The target was the addiction module toxin RelE.

Target sequence: MYEIKAEDTFIQDVNRWSKKIPNLWDEIQAITSYMQETGEIPEEYDPHLLTNEELNYVGYFEFHLFEGKLDLLVIHTKNKNKKVFRLVRLGSHNELFHSDLR

Starting nanobody sequence: EVQLVESGGGLVQPGGSLRLSCAASGFIFFVFNMGWFRQAPGQEREFVALIKGSDDSTDYSDSARGRFTISRDNAKNTVYLQMNSLKPEDTGVYFCAAIFDKTSRLAEDYDYWGQGTQVTVSS

Here is the predicted structure of the unmutated complex.
Amino acid sequence: MYEIKAEDTFIQDVNRWSKKIPNLWDEIQAITSYMQETGEIPEEYDPHLLTNEELNYVGYFEFHLFEGKLDLLVIHTKNKNKKVFRLVRLGSHNELFHSDLR
Amino acid sequence: EVQLVESGGGLVQPGGSLRLSCAASGFIFFVFNMGWFRQAPGQEREFVALIKGSDDSTDYSDSARGRFTISRDNAKNTVYLQMNSLKPEDTGVYFCAAIFDKTSRLAEDYDYWGQGTQVTVSS
């Protein structure tokens, strides 16, 4: 099993977006339960490594919520040795990649 | 349904140790900061310790600091309180509590509460 850690920034992002998206917490609970149990992210969440050095979060991972039906994604790290996912941010592409790094 | 279930309380001699556990269910554990409070008969609930979900940073009451250690395991949805060097003054019901998006020493700020576990320190 993997452990999930959430940065304060992630929690603030979810709290803000949940006011606009009523089932956001349910979606987060579903994907994070899967991540805890398996150490993996399903393909329908389009997980991948961020490699563009001109944008924020190069070297972090991302996945899309709601099977990509919304412009809403999660930025995270994964430590395989410690079996930890660390959730860093949640937001739209523009918010996360074209604003100041937090 | 949110549930917080404490266990590990009991009778112990002064100077002894106990480890309390609190099993959480019905909410996304890793987004909550967790705390322990205690209550002696006729007293209000007194802050003991808290631990943040993000970085496991901790805060302790003056009476707990140096003797008690709070910890958490997000994979097991569990928070712990290791109590060492117990004194009769530590006697009371110990409650696990959860608070969203902030930390606080005030019982009134906490969103969810367990039913408590009795700790008795006596000869």

Every structure and outcome described here was computed, and none was measured in an experiment.

## Step 1: I28N

The swap I28N, in CDR1, made the modelled interaction much weaker. The binder's Ile28 had rested against a target helix at Trp25, Ile28 and Gln29, whereas the asparagine variant could not be placed reliably. Losing a hydrophobic side chain beside this largely nonpolar patch may have been more than the starting interface could absorb. The starting sequence remained the working design.

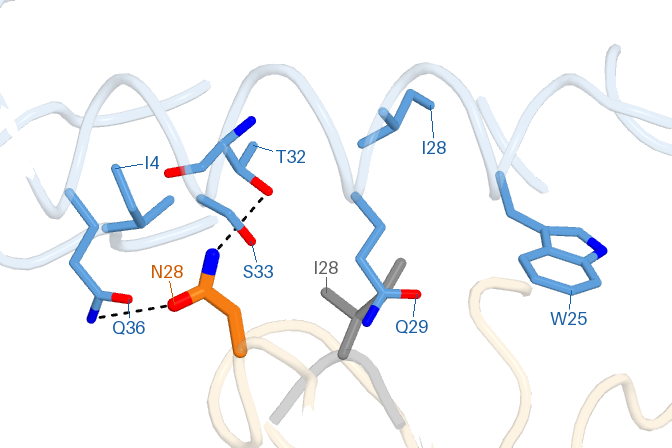
I28N near target Trp25, Ile28 and Gln29, with the old side chain in gray, the new one in orange and target residues in blue. Only one of the repeated predictions is pictured each time, with dashes for its possible hydrogen bonds; the text follows the consensus of the predictions, so the two can differ.

## Step 2: F30S/G53A/F100P

F30S/G53A/F100P, one swap in each CDR, was predicted to be strongly deleterious and was dropped. The binder's Phe30 had packed against target Ile4, Ala6, Thr32 and Leu87, and its Phe100 against target Ile11, Asn15 and Trp25, while Gly53 only grazed target Lys5. No dependable complex emerged. Removing both aromatic rings was a plausible cause, although this step could not separate the swaps.

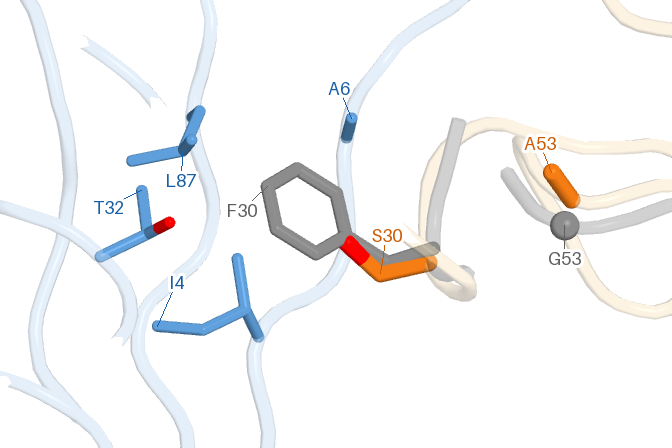
F30S and G53A laid onto the earlier design's pose, with target Ile4, Ala6, Thr32 and Leu87.

## Step 3: G53A

On its own, G53A in CDR2 was predicted to strengthen binding, and it entered the working design. Alanine made only glancing contact with target Lys5, Ala6 and Ile11. Elsewhere, the binder's Val31, Ser54 and Asp101 gained packing against target Phe10, Asp8 and Asn15, respectively, while framework Asn74 lost a backbone hydrogen bond to target Glu3. Alanine restricts a backbone more than glycine does, so it may have helped by steadying the loop.

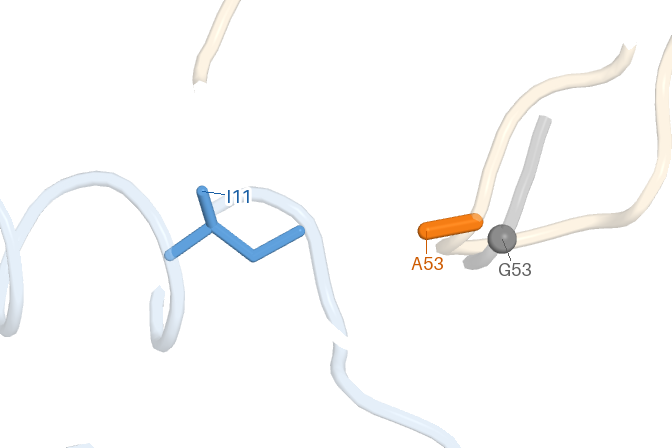
G53A beside target Ile11.

## Step 4: F30L

With F30L in CDR1, the nanobody was far less likely to bind, by the model, so Phe30 stayed. Its ring had lain against target Ile4, Ala6, Thr32 and Leu87, and the leucine variant had no well-defined binding mode. Since leucine is also hydrophobic, this patch appeared to need the size or flat shape of the ring as well.

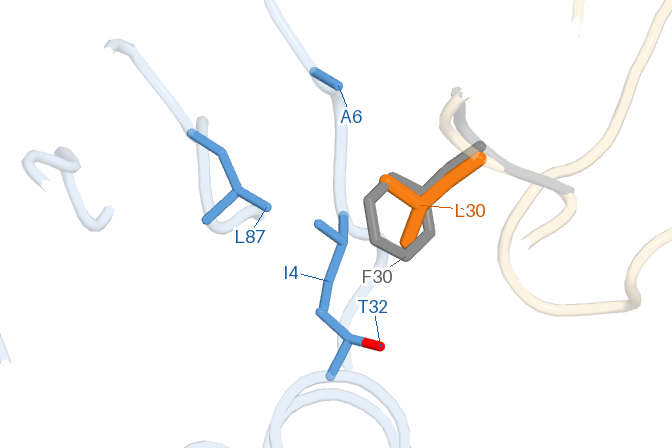
F30L among target Ile4, Ala6, Thr32 and Leu87.

## Step 5: F100Q

The CDR3 swap F100Q was greatly inferior by the score and was set aside. The binder's Phe100 had spanned target Ile11, Asn15 and Trp25; with glutamine, the position of the nanobody became uncertain. A flexible polar amide was probably a poor partner for the isoleucine and tryptophan on this helical surface.

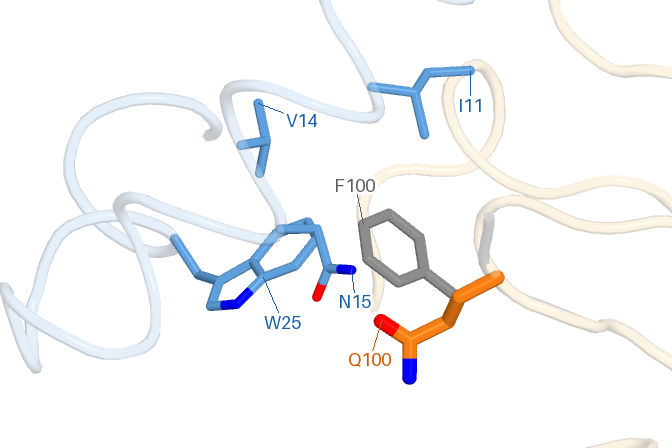
F100Q laid onto the earlier design's pose, near target Ile11, Val14, Asn15 and Trp25.

## Step 6: D56A

Predicted binding weakened sharply with D56A in CDR2, and the aspartate was retained. The binder's Asp56 had formed a salt bridge with Lys5 on a target strand. Alanine has no charge to offer, and the lack of a convincing complex suggested that the ion pair helped to position the loop.

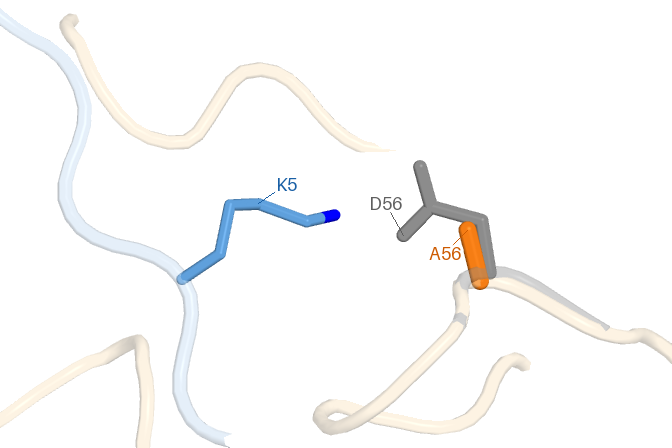
D56A laid onto the earlier design's pose, beside target Lys5.

## Step 7: I28N

I28N, now made in the presence of Ala53, strengthened the modelled interaction and was carried forward. The binder's Asn28 preserved the packing against target Trp25, Ile28 and Gln29 and added hydrogen bonds to the backbone of Trp25 and Gln29. Its neighbor Phe30 gained contact with target Phe10 and Ile28, and framework Ala75 made a backbone hydrogen bond to target Gln36.

Only Ala53 distinguished this variant from that of step 1. Hydrogen bonds demand precise geometry, so the amide may have paid off only once the rest of the interface was better seated.

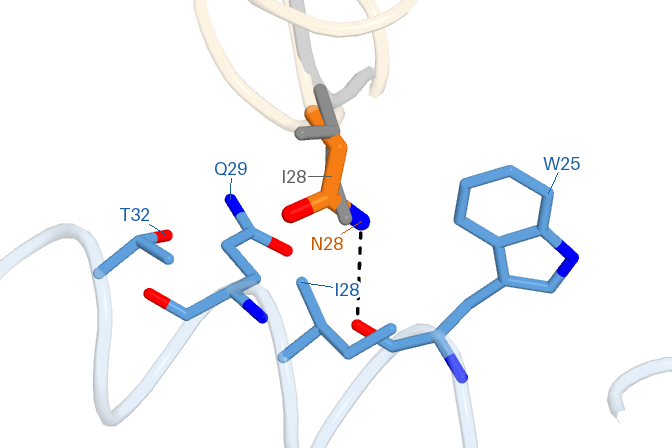
I28N against target Trp25, Ile28, Gln29 and Thr32.

## Step 8: S54L

S54L in CDR2 was predicted to be highly deleterious and was not kept. The binder's Ser54 had fitted against target Glu7 and Asp8 and hydrogen-bonded to the latter. The variant gave no trustworthy placement, perhaps because it removed that hydroxyl and pushed a bulky hydrocarbon toward acidic side chains.

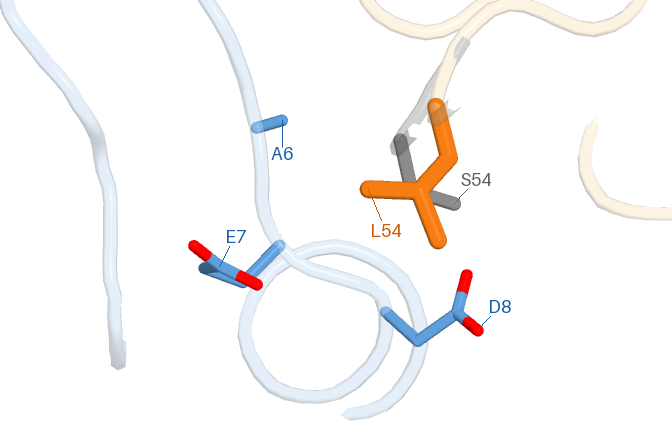
S54L near target Ala6, Glu7 and Asp8.

## Step 9: N28G

The modelled interaction became much weaker with N28G, and the binder kept Asn28. Glycine made a backbone hydrogen bond to target Gln29 but gave up the packing on Trp25, Ile28 and Gln29 and the bond to Trp25. The binder's Phe30 also lost target Phe10 and Ile28, and its Ala75 lost target Glu3. A side chain at position 28 thus seemed to support its neighbors' contacts as well as its own.

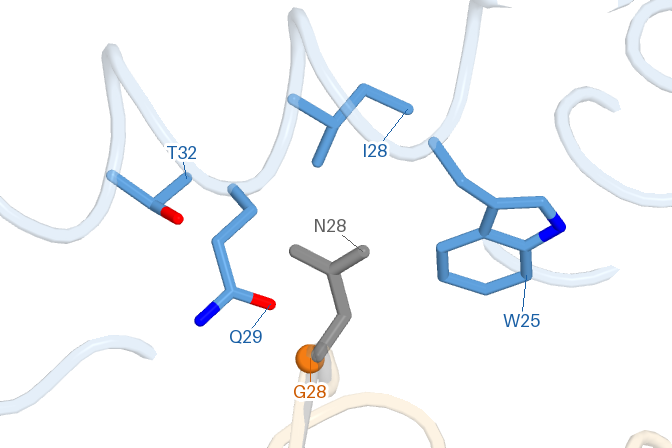
N28G beside target Trp25, Ile28, Gln29 and Thr32.

## Step 10: N28S/F32Y/A53K

N28S/F32Y/A53K, across CDR1 and CDR2, was far inferior by the score and was discarded. In the working design, Asn28 had engaged the target helix, Phe32 had no consistent partner, and the backbone of Ala53 had hydrogen-bonded to target Lys5. The variant found no settled orientation. Serine's shorter reach or a new positive charge near Lys5 could have contributed, but neither was tested alone.

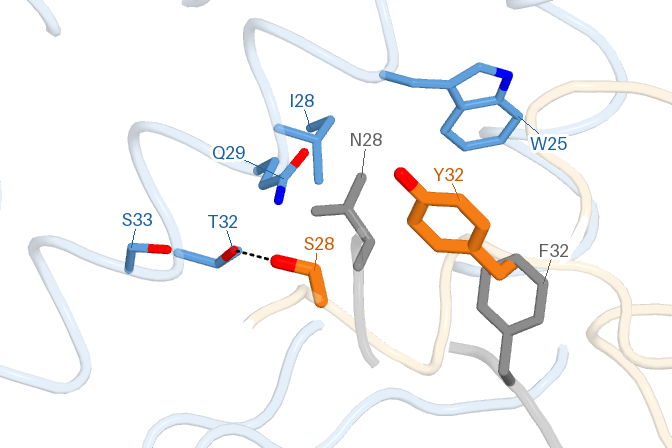
N28S and F32Y with target Trp25, Ile28 and Gln29.

## Step 11: G26F/N28T/D56E

G26F/N28T/D56E was predicted to weaken binding greatly, leaving the working design unchanged. Gly26 in CDR1 had only brushed target Gln29, while the binder's Asn28 and Asp56 had supplied hydrogen bonds to the helix and the salt bridge to target Lys5. The swaps added bulk, removed an amide and lengthened an acidic side chain. Without a reliable structure, the loss could not be assigned among them.

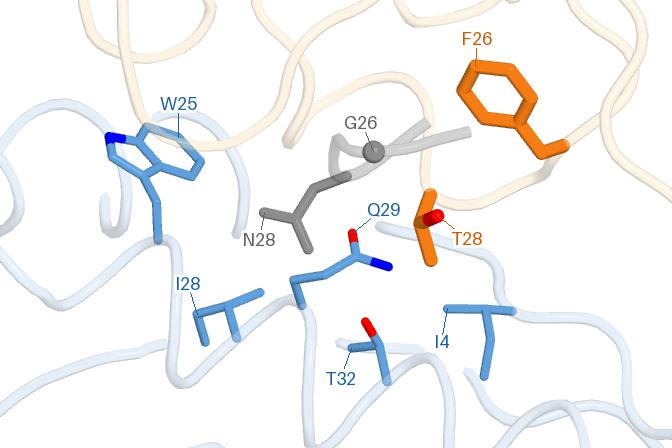
N28T and G26F with target Ile4, Trp25, Ile28 and Gln29.

## Step 12: F100Y

By the model, F100Y made binding much less likely, and it was rejected. Tyrosine adds only a hydroxyl to the ring that had contacted target Ile11, Asn15 and Trp25, yet no clear complex resulted. Together with the glutamine variant, this suggested that polar groups were unwelcome at binder position 100.

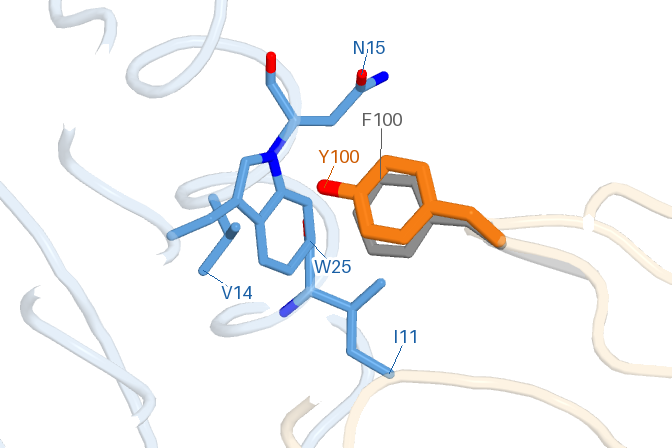
F100Y laid onto the earlier design's pose, near target Ile11, Val14, Asn15 and Trp25.

## Step 13: F100L

F100L was predicted to be about neutral, so the working design kept Phe100. Leucine still touched target Asn15 and Trp25 but not Ile11. The binder's Asp101 shifted its packing from target Asn15 to Gln12, its Ser54 gained a backbone hydrogen bond to target Arg86, and its Ala75 lost target Glu3 and Gln36. Unlike position 30, this site seemed to need nonpolar character without requiring a ring.

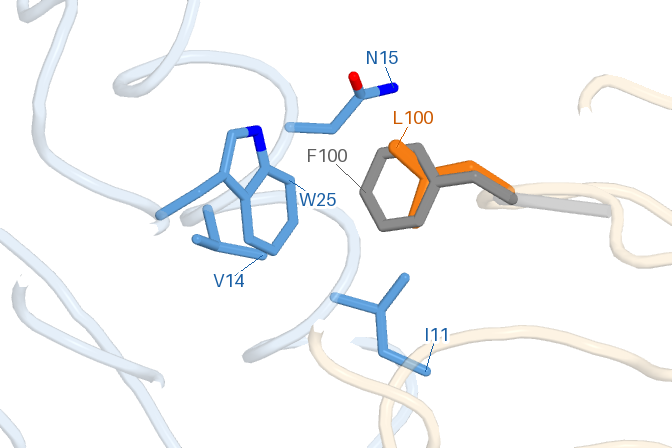
F100L beside target Ile11, Val14, Asn15 and Trp25.

## Step 14: A53Y

A53Y weakened the modelled interaction severely, and alanine stayed. The binder's Ala53 had sat close enough to the target strand for its backbone to hydrogen-bond with Lys5. The tyrosine variant could not be positioned with any certainty, probably because so close an approach left little room for a ring.

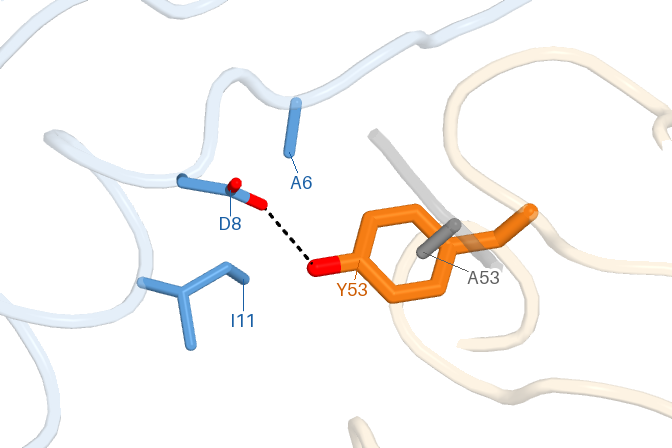
A53Y near target Ala6, Asp8 and Ile11.

## Step 15: N28S/D56G/D101N

The combination N28S/D56G/D101N was predicted to be very deleterious and went no further. It shortened the binder's Asn28, removed the charge that paired with target Lys5, and neutralized Asp101 in CDR3, which had packed against target Ile11 and Asn15 and hydrogen-bonded to Asn15. No credible arrangement was found. Step 6 made the missing salt bridge a reasonable suspect, though the other swaps may also have mattered.

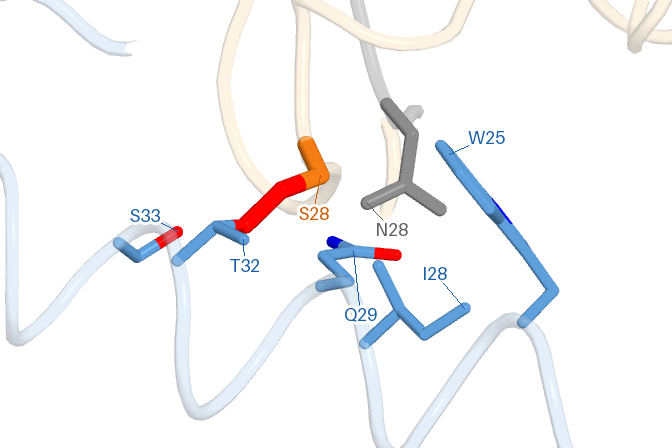
N28S beside target Trp25, Ile28, Gln29 and Thr32.

## Step 16: F27Y/S54G/F100Y

By the score, F27Y/S54G/F100Y was much inferior, and it was not adopted. In CDR1, Phe27 had only skimmed target Gln29, whereas Tyr27 lay against Trp25, Asp26 and Gln29 and hydrogen-bonded to Asp26. The binder's Tyr100 kept the old ring's contacts and added a hydrogen bond to target Asn15.

Against these gains, Gly54 traded serine's contacts with target Glu7 and Asp8 for a backbone hydrogen bond to Arg86. The binder's Phe30 and Val31 both lost target Phe10, and framework Asp73 approached the like charge of target Glu3. The new hydrogen bonds apparently did not make up for such costs, although no single swap could be blamed.

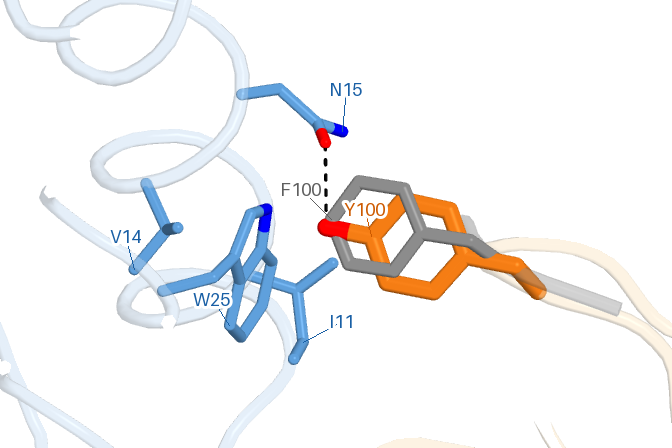
F100Y with target Ile11, Val14, Asn15 and Trp25.

## Step 17: N28L/F32Y/D101E

N28L/F32Y/D101E left the nanobody far less likely to bind, by the model, and was dropped. Leucine could not reproduce the hydrogen bonds from the binder's Asn28 to the target helix, tyrosine altered a residue with no steady contact, and glutamate lengthened the side chain that had bonded to target Asn15. The modelled complex was too uncertain to show which mattered.

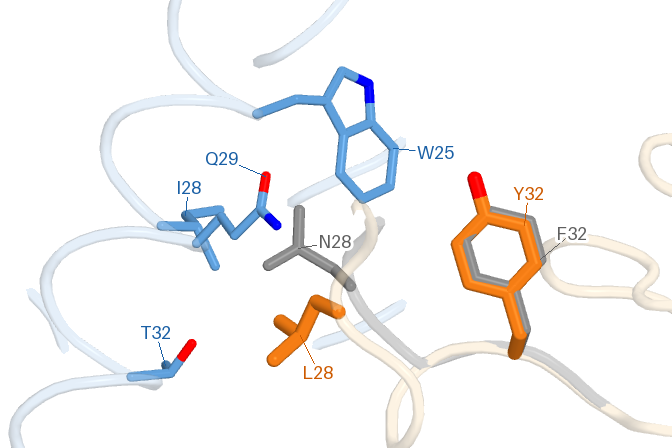
N28L and F32Y laid onto the earlier design's pose, with target Trp25, Ile28 and Gln29.

## Step 18: N28P/F100L/D101E

N28P/F100L/D101E was predicted to be beneficial and became the working design. The binder's Pro28 kept the packing against target Trp25, Ile28 and Gln29 without asparagine's hydrogen bonds. In CDR3, Leu100 touched only target Asn15, while Glu101 retained the hydrogen bond to Asn15 and moved its packing to Gln12.

The binder's Phe27 and Phe32 now met target Trp25, and Phe27 made a backbone hydrogen bond to Gln29. In exchange, its Val31, Ala53 and Asn74 lost contacts with target Trp25, Lys5 and Glu3, respectively. The gain belonged to the swaps as a group.

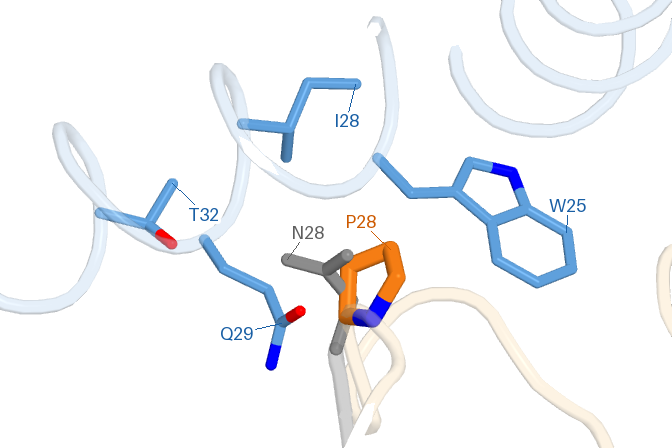
N28P against target Trp25, Ile28, Gln29 and Thr32.

## Step 19: P28N

The reversal P28N left predicted binding essentially unchanged, and proline was retained. Asparagine restored the hydrogen bonds to the backbone of target Trp25 and Gln29. The binder's Val31, Ala53 and Asn74 regained their contacts, while Phe27 and Phe32 lost their new ones. These arrangements appeared equivalent, which suggested that the preceding gain came from D101E, alone or together with F100L.

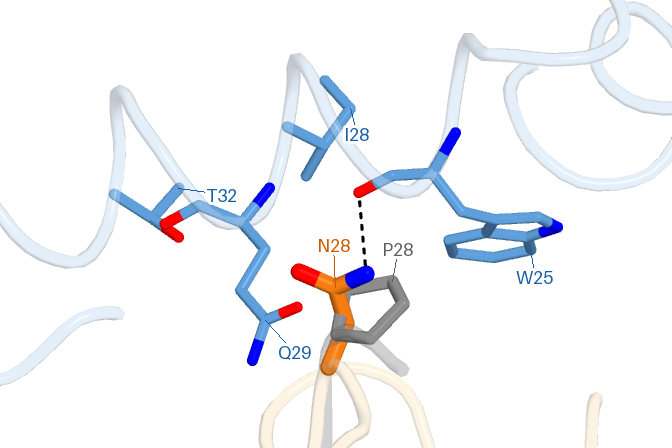
P28N beside target Trp25, Ile28, Gln29 and Thr32.

## The final design and what the target favored

The best design was that of step 18, which differed from the start by I28P/G53A/F100L/D101E. It was far superior to the start by the score, although its interface was predicted with only moderate confidence.

Final sequence: EVQLVESGGGLVQPGGSLRLSCAASGFPFFVFNMGWFRQAPGQEREFVALIKASDDSTDYSDSARGRFTISRDNAKNTVYLQMNSLKPEDTGVYFCAAILEKTSRLAEDYDYWGQGTQVTVSS

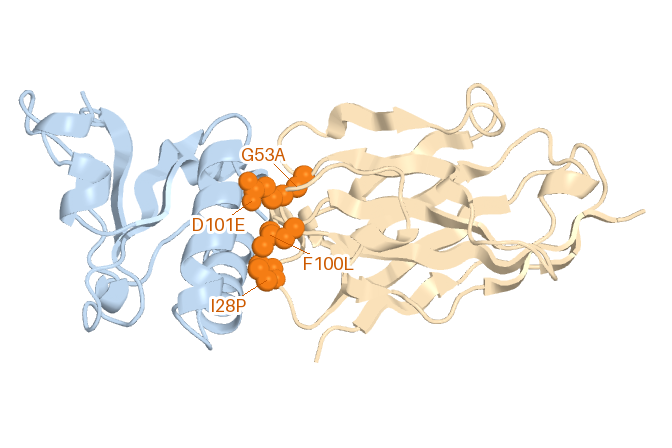
The whole final complex, with the target in pale blue, the binder in pale orange and the side chains that differ from the start as orange spheres.

In CDR1, the predictions favored phenylalanine at position 30, against the mostly hydrophobic patch of target Ile4, Ala6, Phe10, Ile28, Thr32 and Leu87; even leucine was a poor substitute. At binder position 28 they favored proline or asparagine lying along the target helix, in designs that carried Ala53.

In CDR2, they favored a small alanine at 53, a serine at 54 to hydrogen-bond with target Asp8, and an aspartate at 56 to pair with target Lys5. The binder's Lys52 formed a salt bridge with target Asp8, and its Asn74 hydrogen-bonded to target Ile4 and Gln36, but neither was varied. In CDR3, the preference was for nonpolar phenylalanine or leucine at 100, and the best design paired leucine with a glutamate at 101 that reached target Gln12 and Asn15.

The predictions disfavored glycine at 28, bulky side chains at 53 or 54, loss of the charge at 56, and polar side chains at 100. Additional hydrogen bonds were no assurance of a stronger modelled interaction when established packing was lost along the way.